Mutating a minibinder against a putative pre-16S rRNA nuclease

The target is the putative pre-16S rRNA nuclease from Colwellia psychrerythraea.

Target sequence: MSTKTKSPIGQRTVIGFDFGKKYIGVAVGQEMTGSATPLGSVKATDGIPHWDNLAKYLKEWQPDFIVVGLPLNMDGSEQQLTLDAKKFGNRIHGRFGIQVEFQDERLTTADAKEQLFARGGFKNLKKDNIDAESARLIIESYFEQQYT

Starting binder: SPEEEIIARRQREVDERLAIARKVGDPALIQLVEDFKDLFENLVKGGQSFRILKFLYELFETQFEKRYRAAQ

Predicted complex (target, then binder):
Amino acid sequence: MSTKTKSPIGQRTVIGFDFGKKYIGVAVGQEMTGSATPLGSVKATDGIPHWDNLAKYLKEWQPDFIVVGLPLNMDGSEQQLTLDAKKFGNRIHGRFGIQVEFQDERLTTADAKEQLFARGGFKNLKKDNIDAESARLIIESYFEQQYT
Amino acid sequence: SPEEEIIARRQREVDERLAIARKVGDPALIQLVEDFKDLFENLVKGGQSFRILKFLYELFETQFEKRYRAAQ
């Protein structure tokens, strides 16, 4: 990971991950615009990402920090996937030295759902882009929580 | 598991809505359900997270209701 001078608060770049045991969605967000762009996905083996592929995203975008979705049960309790997502975030921090924050995935709004549909309906959503779109929603939910 | 049972029930509910859409005969409604069915089945087979599947199903319900009402 290359050394990066930190951007000022409000001008930072973030990479967001939608953790899954087989695929991890990837998106990039910019604090300045409050928006995010889906990038793609990284294959995982039982929750362990293919690190070379993940590292390519970090090298290209040089994020100031990482947001990982936290897949809680609707009542707020943890499930095994929640623990695996935390391990994933900790592995990123340990391997790359980048600060990781977790975002409660239950906070996605009805507006976010409508925005996803407006991008081309269900026919425009595929396995390859839905993980990345989910990661985008995680970042935008994080920005919404921080700035409202 | 409880989540697998919910997913299986949702898949049956999509088939029920497809039958409804075909009875109504509205091409846009039929296409909406066919597009969603294809997406949902592929994501389930691919092991997509329950959170995403639930999110997408709720979006589908909203869009089906909107189109169904418009077709009446």

Every structure and outcome here is computed, and nothing rests on a binding measurement.

The first trial, L56→V in binder helix 3, leaves predicted affinity essentially unchanged. Valine reaches target I130 just as leucine does, so the shorter side chain seems adequate, although a hydrogen bond from the binder's G46 backbone to target K127 disappears. The starting design remains the running best.

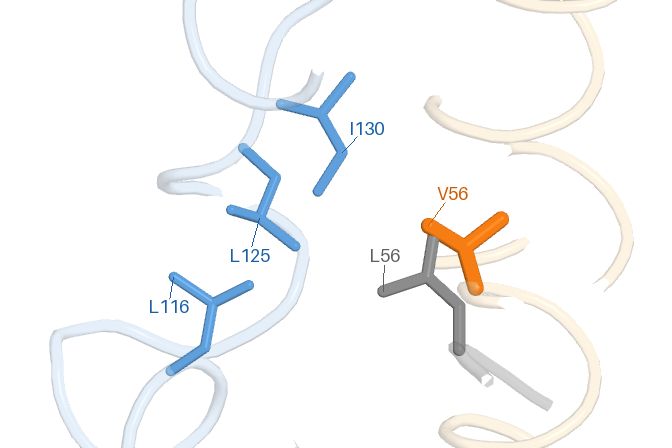
L56→V near target L116, L125 and I130, with the old side chain gray, the new one orange and target residues blue. In every panel, a dashed line is a polar contact in that particular model; the discussion ignores those that don't recur across predictions.

With L59→E and T62→Y together in helix 3, predicted affinity decreases, and the binder can no longer be placed reliably. L59 lay against target F117 and F122, while T62 only grazed target E114. A carboxylate would suit those aromatic rings poorly, but the tyrosine may share the blame.

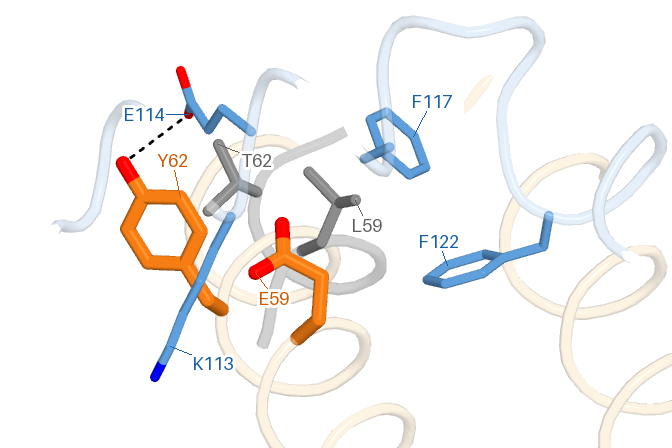
L59→E and T62→Y with target K113, E114, F117 and F122.

The next trial pairs Q48→R, in the loop before helix 3, with F55→M in that helix, and outperforms the running best in silico. Glutamine's hydrogen bond to target D131 becomes a salt bridge, and the arginine also rests against target Y23. Methionine keeps phenylalanine's contacts with target K113 and L116. The charge pairing is an appealing explanation, though neither mutation is tested alone. Both carry forward.

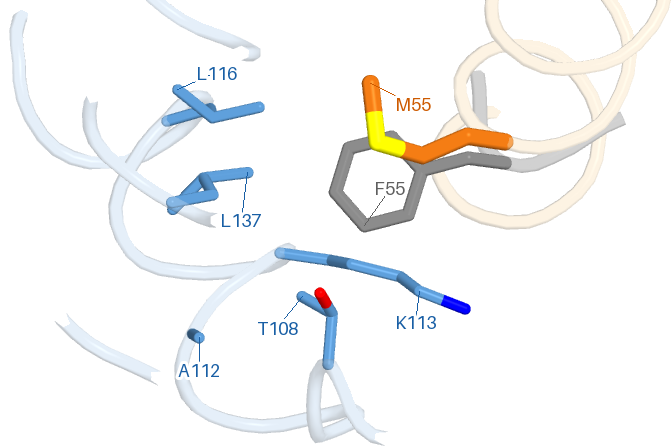
F55→M among target T108, A112, K113, L116 and L137.

R67→Y, late in helix 3, makes no appreciable difference in silico. The arginine had no consistent partner, whereas tyrosine meets target F117. Elsewhere, target D18 trades its salt bridge with binder R51 for a hydrogen bond with binder S49. The mutation is not kept.

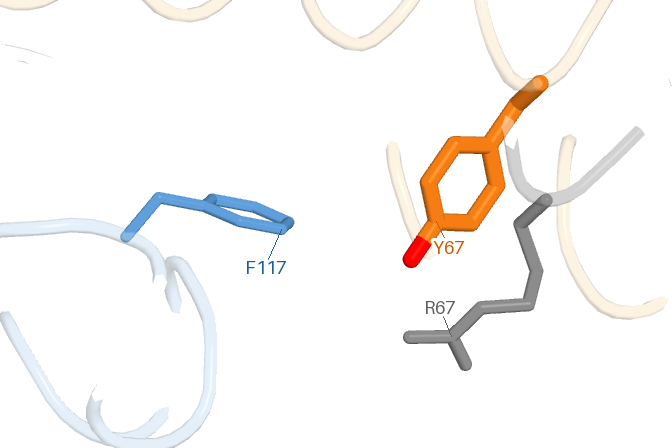
R67→Y beside target F117.

Predicted affinity decreases sharply with R48→K and R51→Y. Lysine forms salt bridges to target D18 and D131 but leaves Y23. At the start of helix 3, R51 paired with target D18 and E105 and hydrogen-bonded to S134; tyrosine instead leans on target M74, E105 and R106. The binder shifts, bringing helix 1 to target N73 and M74 while losing the contact between its I52 and target I130. The ring may fit poorly here, but the two effects cannot be separated.

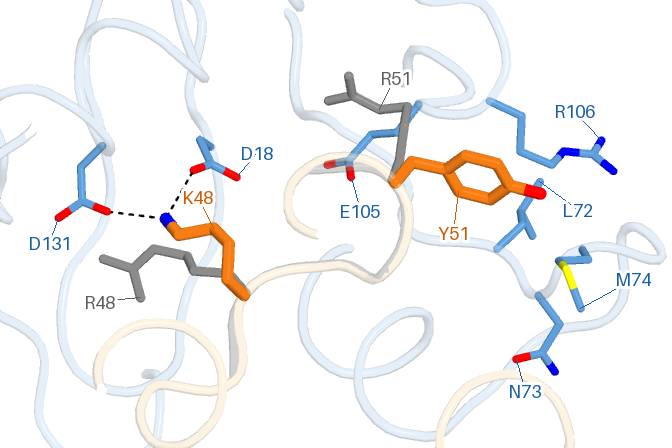
R51→Y and R48→K, the old binder overlaid on the new pose, with target D18, L72, N73, M74, E105, R106 and D131.

F36→M in helix 2 underperforms in silico. Both side chains touch target F122, so the contacts alone do not explain the loss. Perhaps a flat, rigid ring matches that phenylalanine better than a flexible chain does.

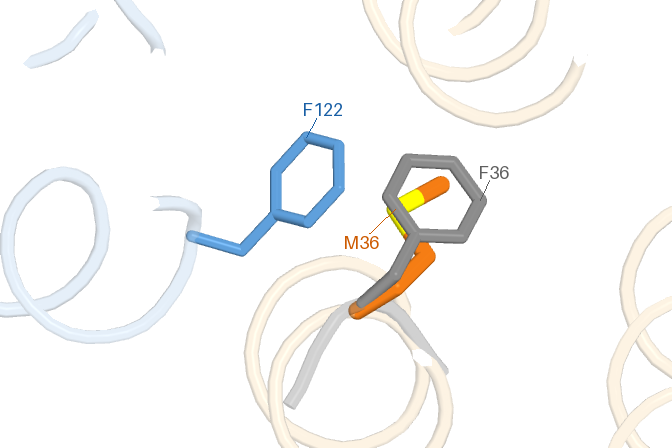
F36→M against target F122.

Combining K54→R in helix 3 with R67→Y increases predicted affinity. K54 only brushed target M74, but arginine lies along it, hydrogen-bonds to the backbone of target L72 and forms a salt bridge with target E105. Y67 again meets target F117. Since R67→Y alone was neutral in the same background, the gain probably comes from R54, whose guanidinium can serve two acceptors at once. Both mutations join the running best.

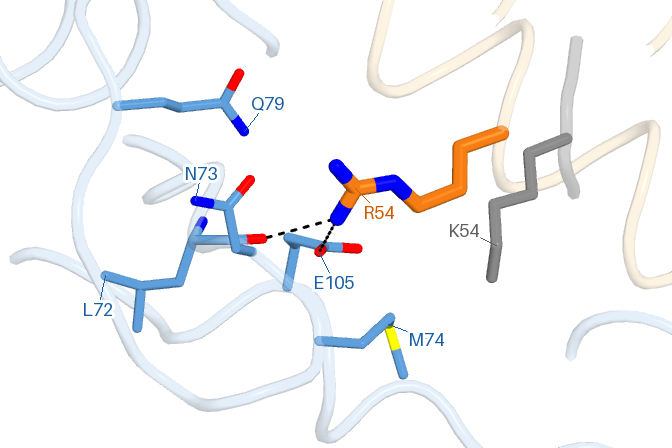
K54→R near target L72, N73, M74, Q79 and E105.

L32→Y with F36→M, both in helix 2, underperforms badly in silico and yields no trustworthy binding mode. L32 touched target F117 and F122, and F36 touched F122. F36→M was already unfavorable alone, and a bulkier residue at 32 may disturb the same hydrophobic patch further.

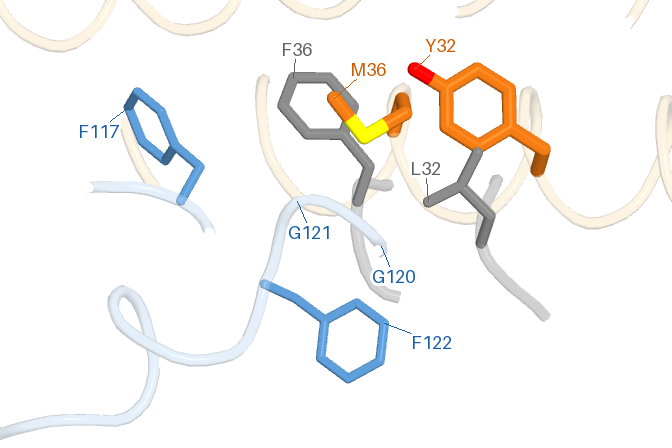
L32→Y and F36→M with target F117, G120, G121 and F122.

For R51→I and I52→S, neighbors in helix 3, predicted affinity increases. Isoleucine at 51 gives up the salt bridge to target D18 and hydrogen bond to S134, nestling among target D18, G69, P71, E105 and I138. At 52, isoleucine pressed against target D18 and D131; serine hydrogen-bonds to both and still touches I130, plausibly a better match for these carboxylates. Binder L43, S49 and F50 also gain contacts, with target I130, D18 and L81 respectively. The pair carries forward, its credit undivided.

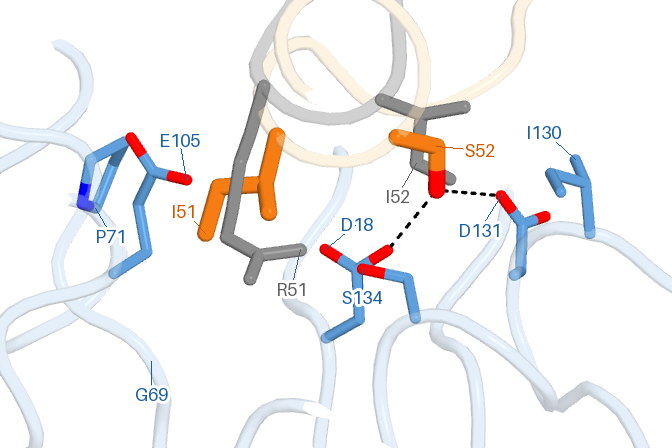
R51→I and I52→S amid target D18, G69, P71, E105, I130, D131 and S134.

Changing position 51 again, I51→S outperforms the running best in silico. Isoleucine's broad contacts give way to one hydrogen bond with target E105. This acidic site appears to prefer a small hydroxyl to a hydrophobic group, even one that touches more of the target. S51 is kept.

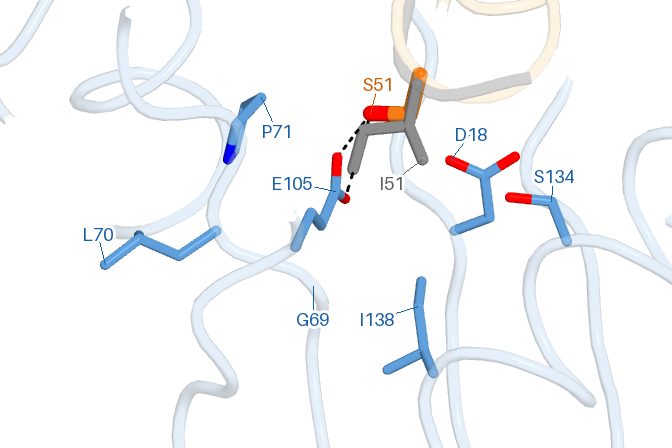
I51→S with target D18, G69, L70, P71, E105, S134 and I138.

E3→Y in helix 1 and F36→Y in helix 2 bring a large decrease in predicted affinity. E3 only skimmed target Q79 and L81, and its replacement finds no lasting partner. Y36 still meets target F122, while binder M55 exchanges target L137 for I130. The added hydroxyl at 36 may be unwelcome in a nonpolar patch, but the contacts do not settle the cause.

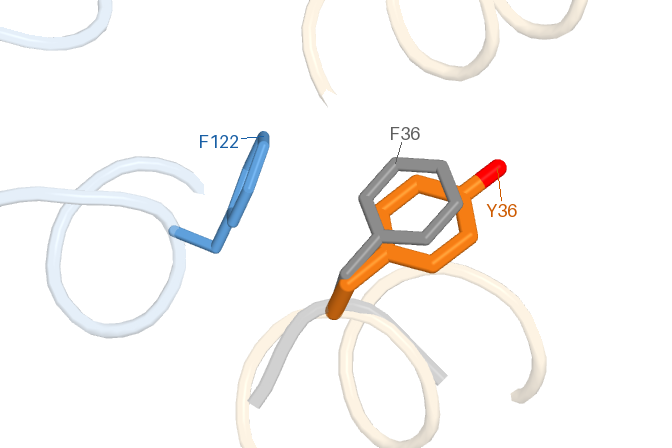
F36→Y beside target F122.

L32→G falls far short of the running best in silico, and the complex becomes uncertain. Glycine removes the side chain that spanned target F117 and F122 and may also loosen helix 2. Together with the tyrosine variant, this suggests that the position needs a hydrophobe of about leucine's size.

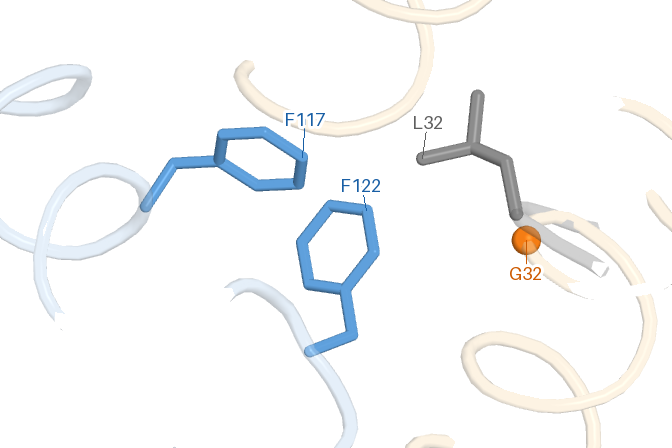
L32→G, overlaid on the earlier design's pose, with target F117 and F122.

With R48→W, predicted affinity decreases steeply. Tryptophan lies against target N129, I130 and D131, giving up the Y23 contact and the D131 salt bridge. Both losses may matter, since the earlier lysine variant kept the charge, lost Y23 and also fared poorly, albeit alongside another mutation.

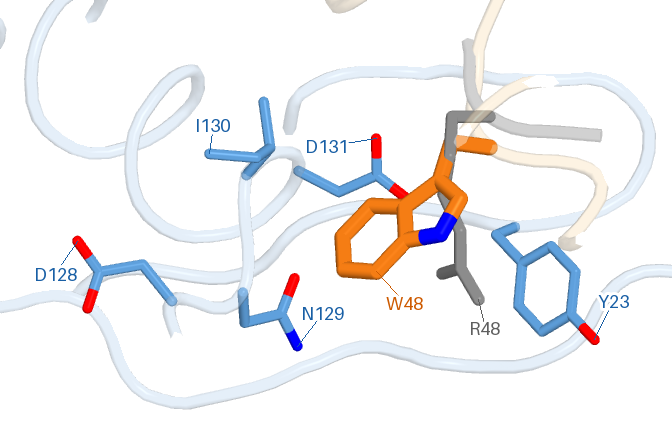
R48→W near target Y23, D128, N129, I130 and D131.

R54→H and F60→Q, both in helix 3, underperform by a wide margin in silico. Histidine makes only glancing contact with target M74, losing arginine's bonds to target E105 and the L72 backbone. Glutamine still reaches target F122 but offers a polar amide in place of a ring. Either change could be costly.

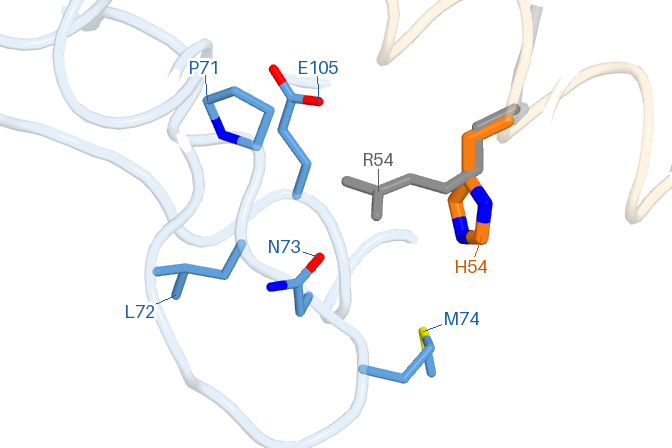
R54→H with target P71, L72, N73, M74 and E105.

Predicted affinity also decreases with L39→Y in helix 2 plus R54→S. Tyrosine retains leucine's contacts with target F122, L125 and K126, whereas serine at 54 makes no stable contact, and binder S52 loses its hydrogen bond to target D131. Losing arginine's reach is the likelier cause, though the tyrosine is not cleared.

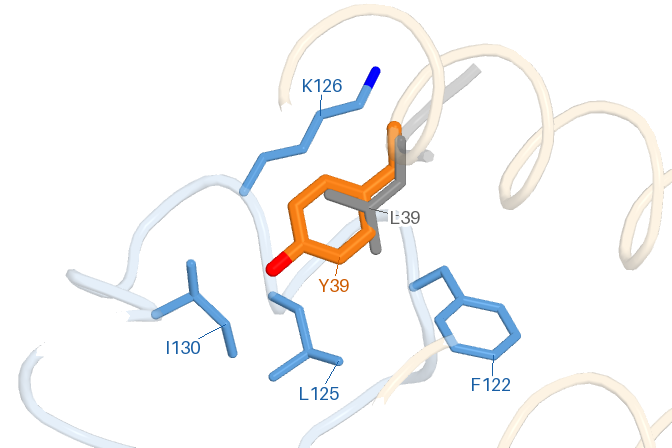
L39→Y among target F122, L125, K126 and I130.

Q63→A in helix 3 markedly underperforms in silico. Alanine still touches target F117, as glutamine does, so the contacts leave the size of the loss unexplained. The longer side chain may simply cover the ring better.

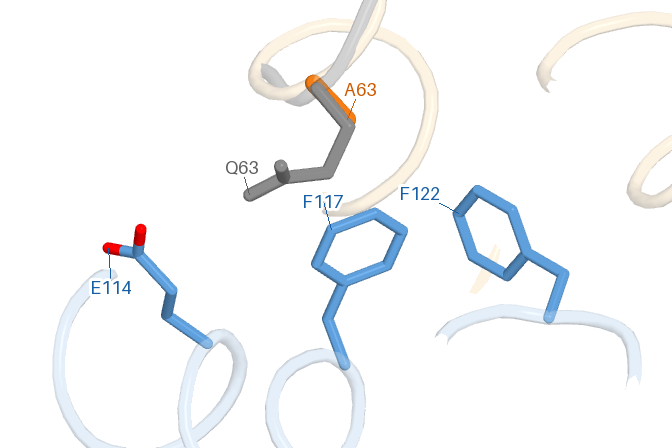
Q63→A near target E114, F117 and F122.

The overall best design carries Q48→R, R51→S, I52→S, K54→R, F55→M and R67→Y. It far outperforms the starting binder in silico, and its interface is modelled with confidence.

Final binder: SPEEEIIARRQREVDERLAIARKVGDPALIQLVEDFKDLFENLVKGGRSFSSLRMLYELFETQFEKYYRAAQ

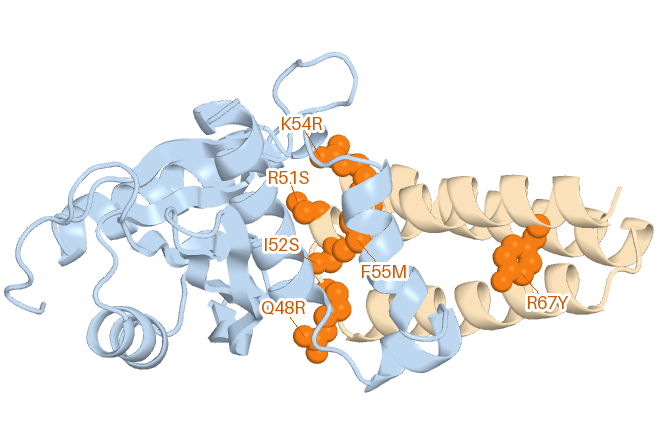
The whole final complex, target pale blue and binder pale orange, with side chains that differ from the start as orange spheres.

The predictions favor a binder that serves two different surfaces. Around target F117 and F122, they favor hydrophobic side chains, with binder L32 and F36 best supported and L39, L59 and F60 completing the patch, flanked by Q63. Binder M55 covers target K113, L116 and L137, while position 56 accepts leucine or valine against target I130. Around target D18, E105 and D131, they favor small hydrogen-bonding serines at binder positions 51 and 52, between arginines at 48 and 54 that can each reach a carboxylate and a second partner.

The changes to avoid are stripping the side chains at 32 or 63, replacing F36 with methionine and putting tryptophan at 48. On the weaker evidence of paired mutations, the predictions also disfavor shortening R54, adding a ring at 51 and bringing polar groups into the hydrophobic patch.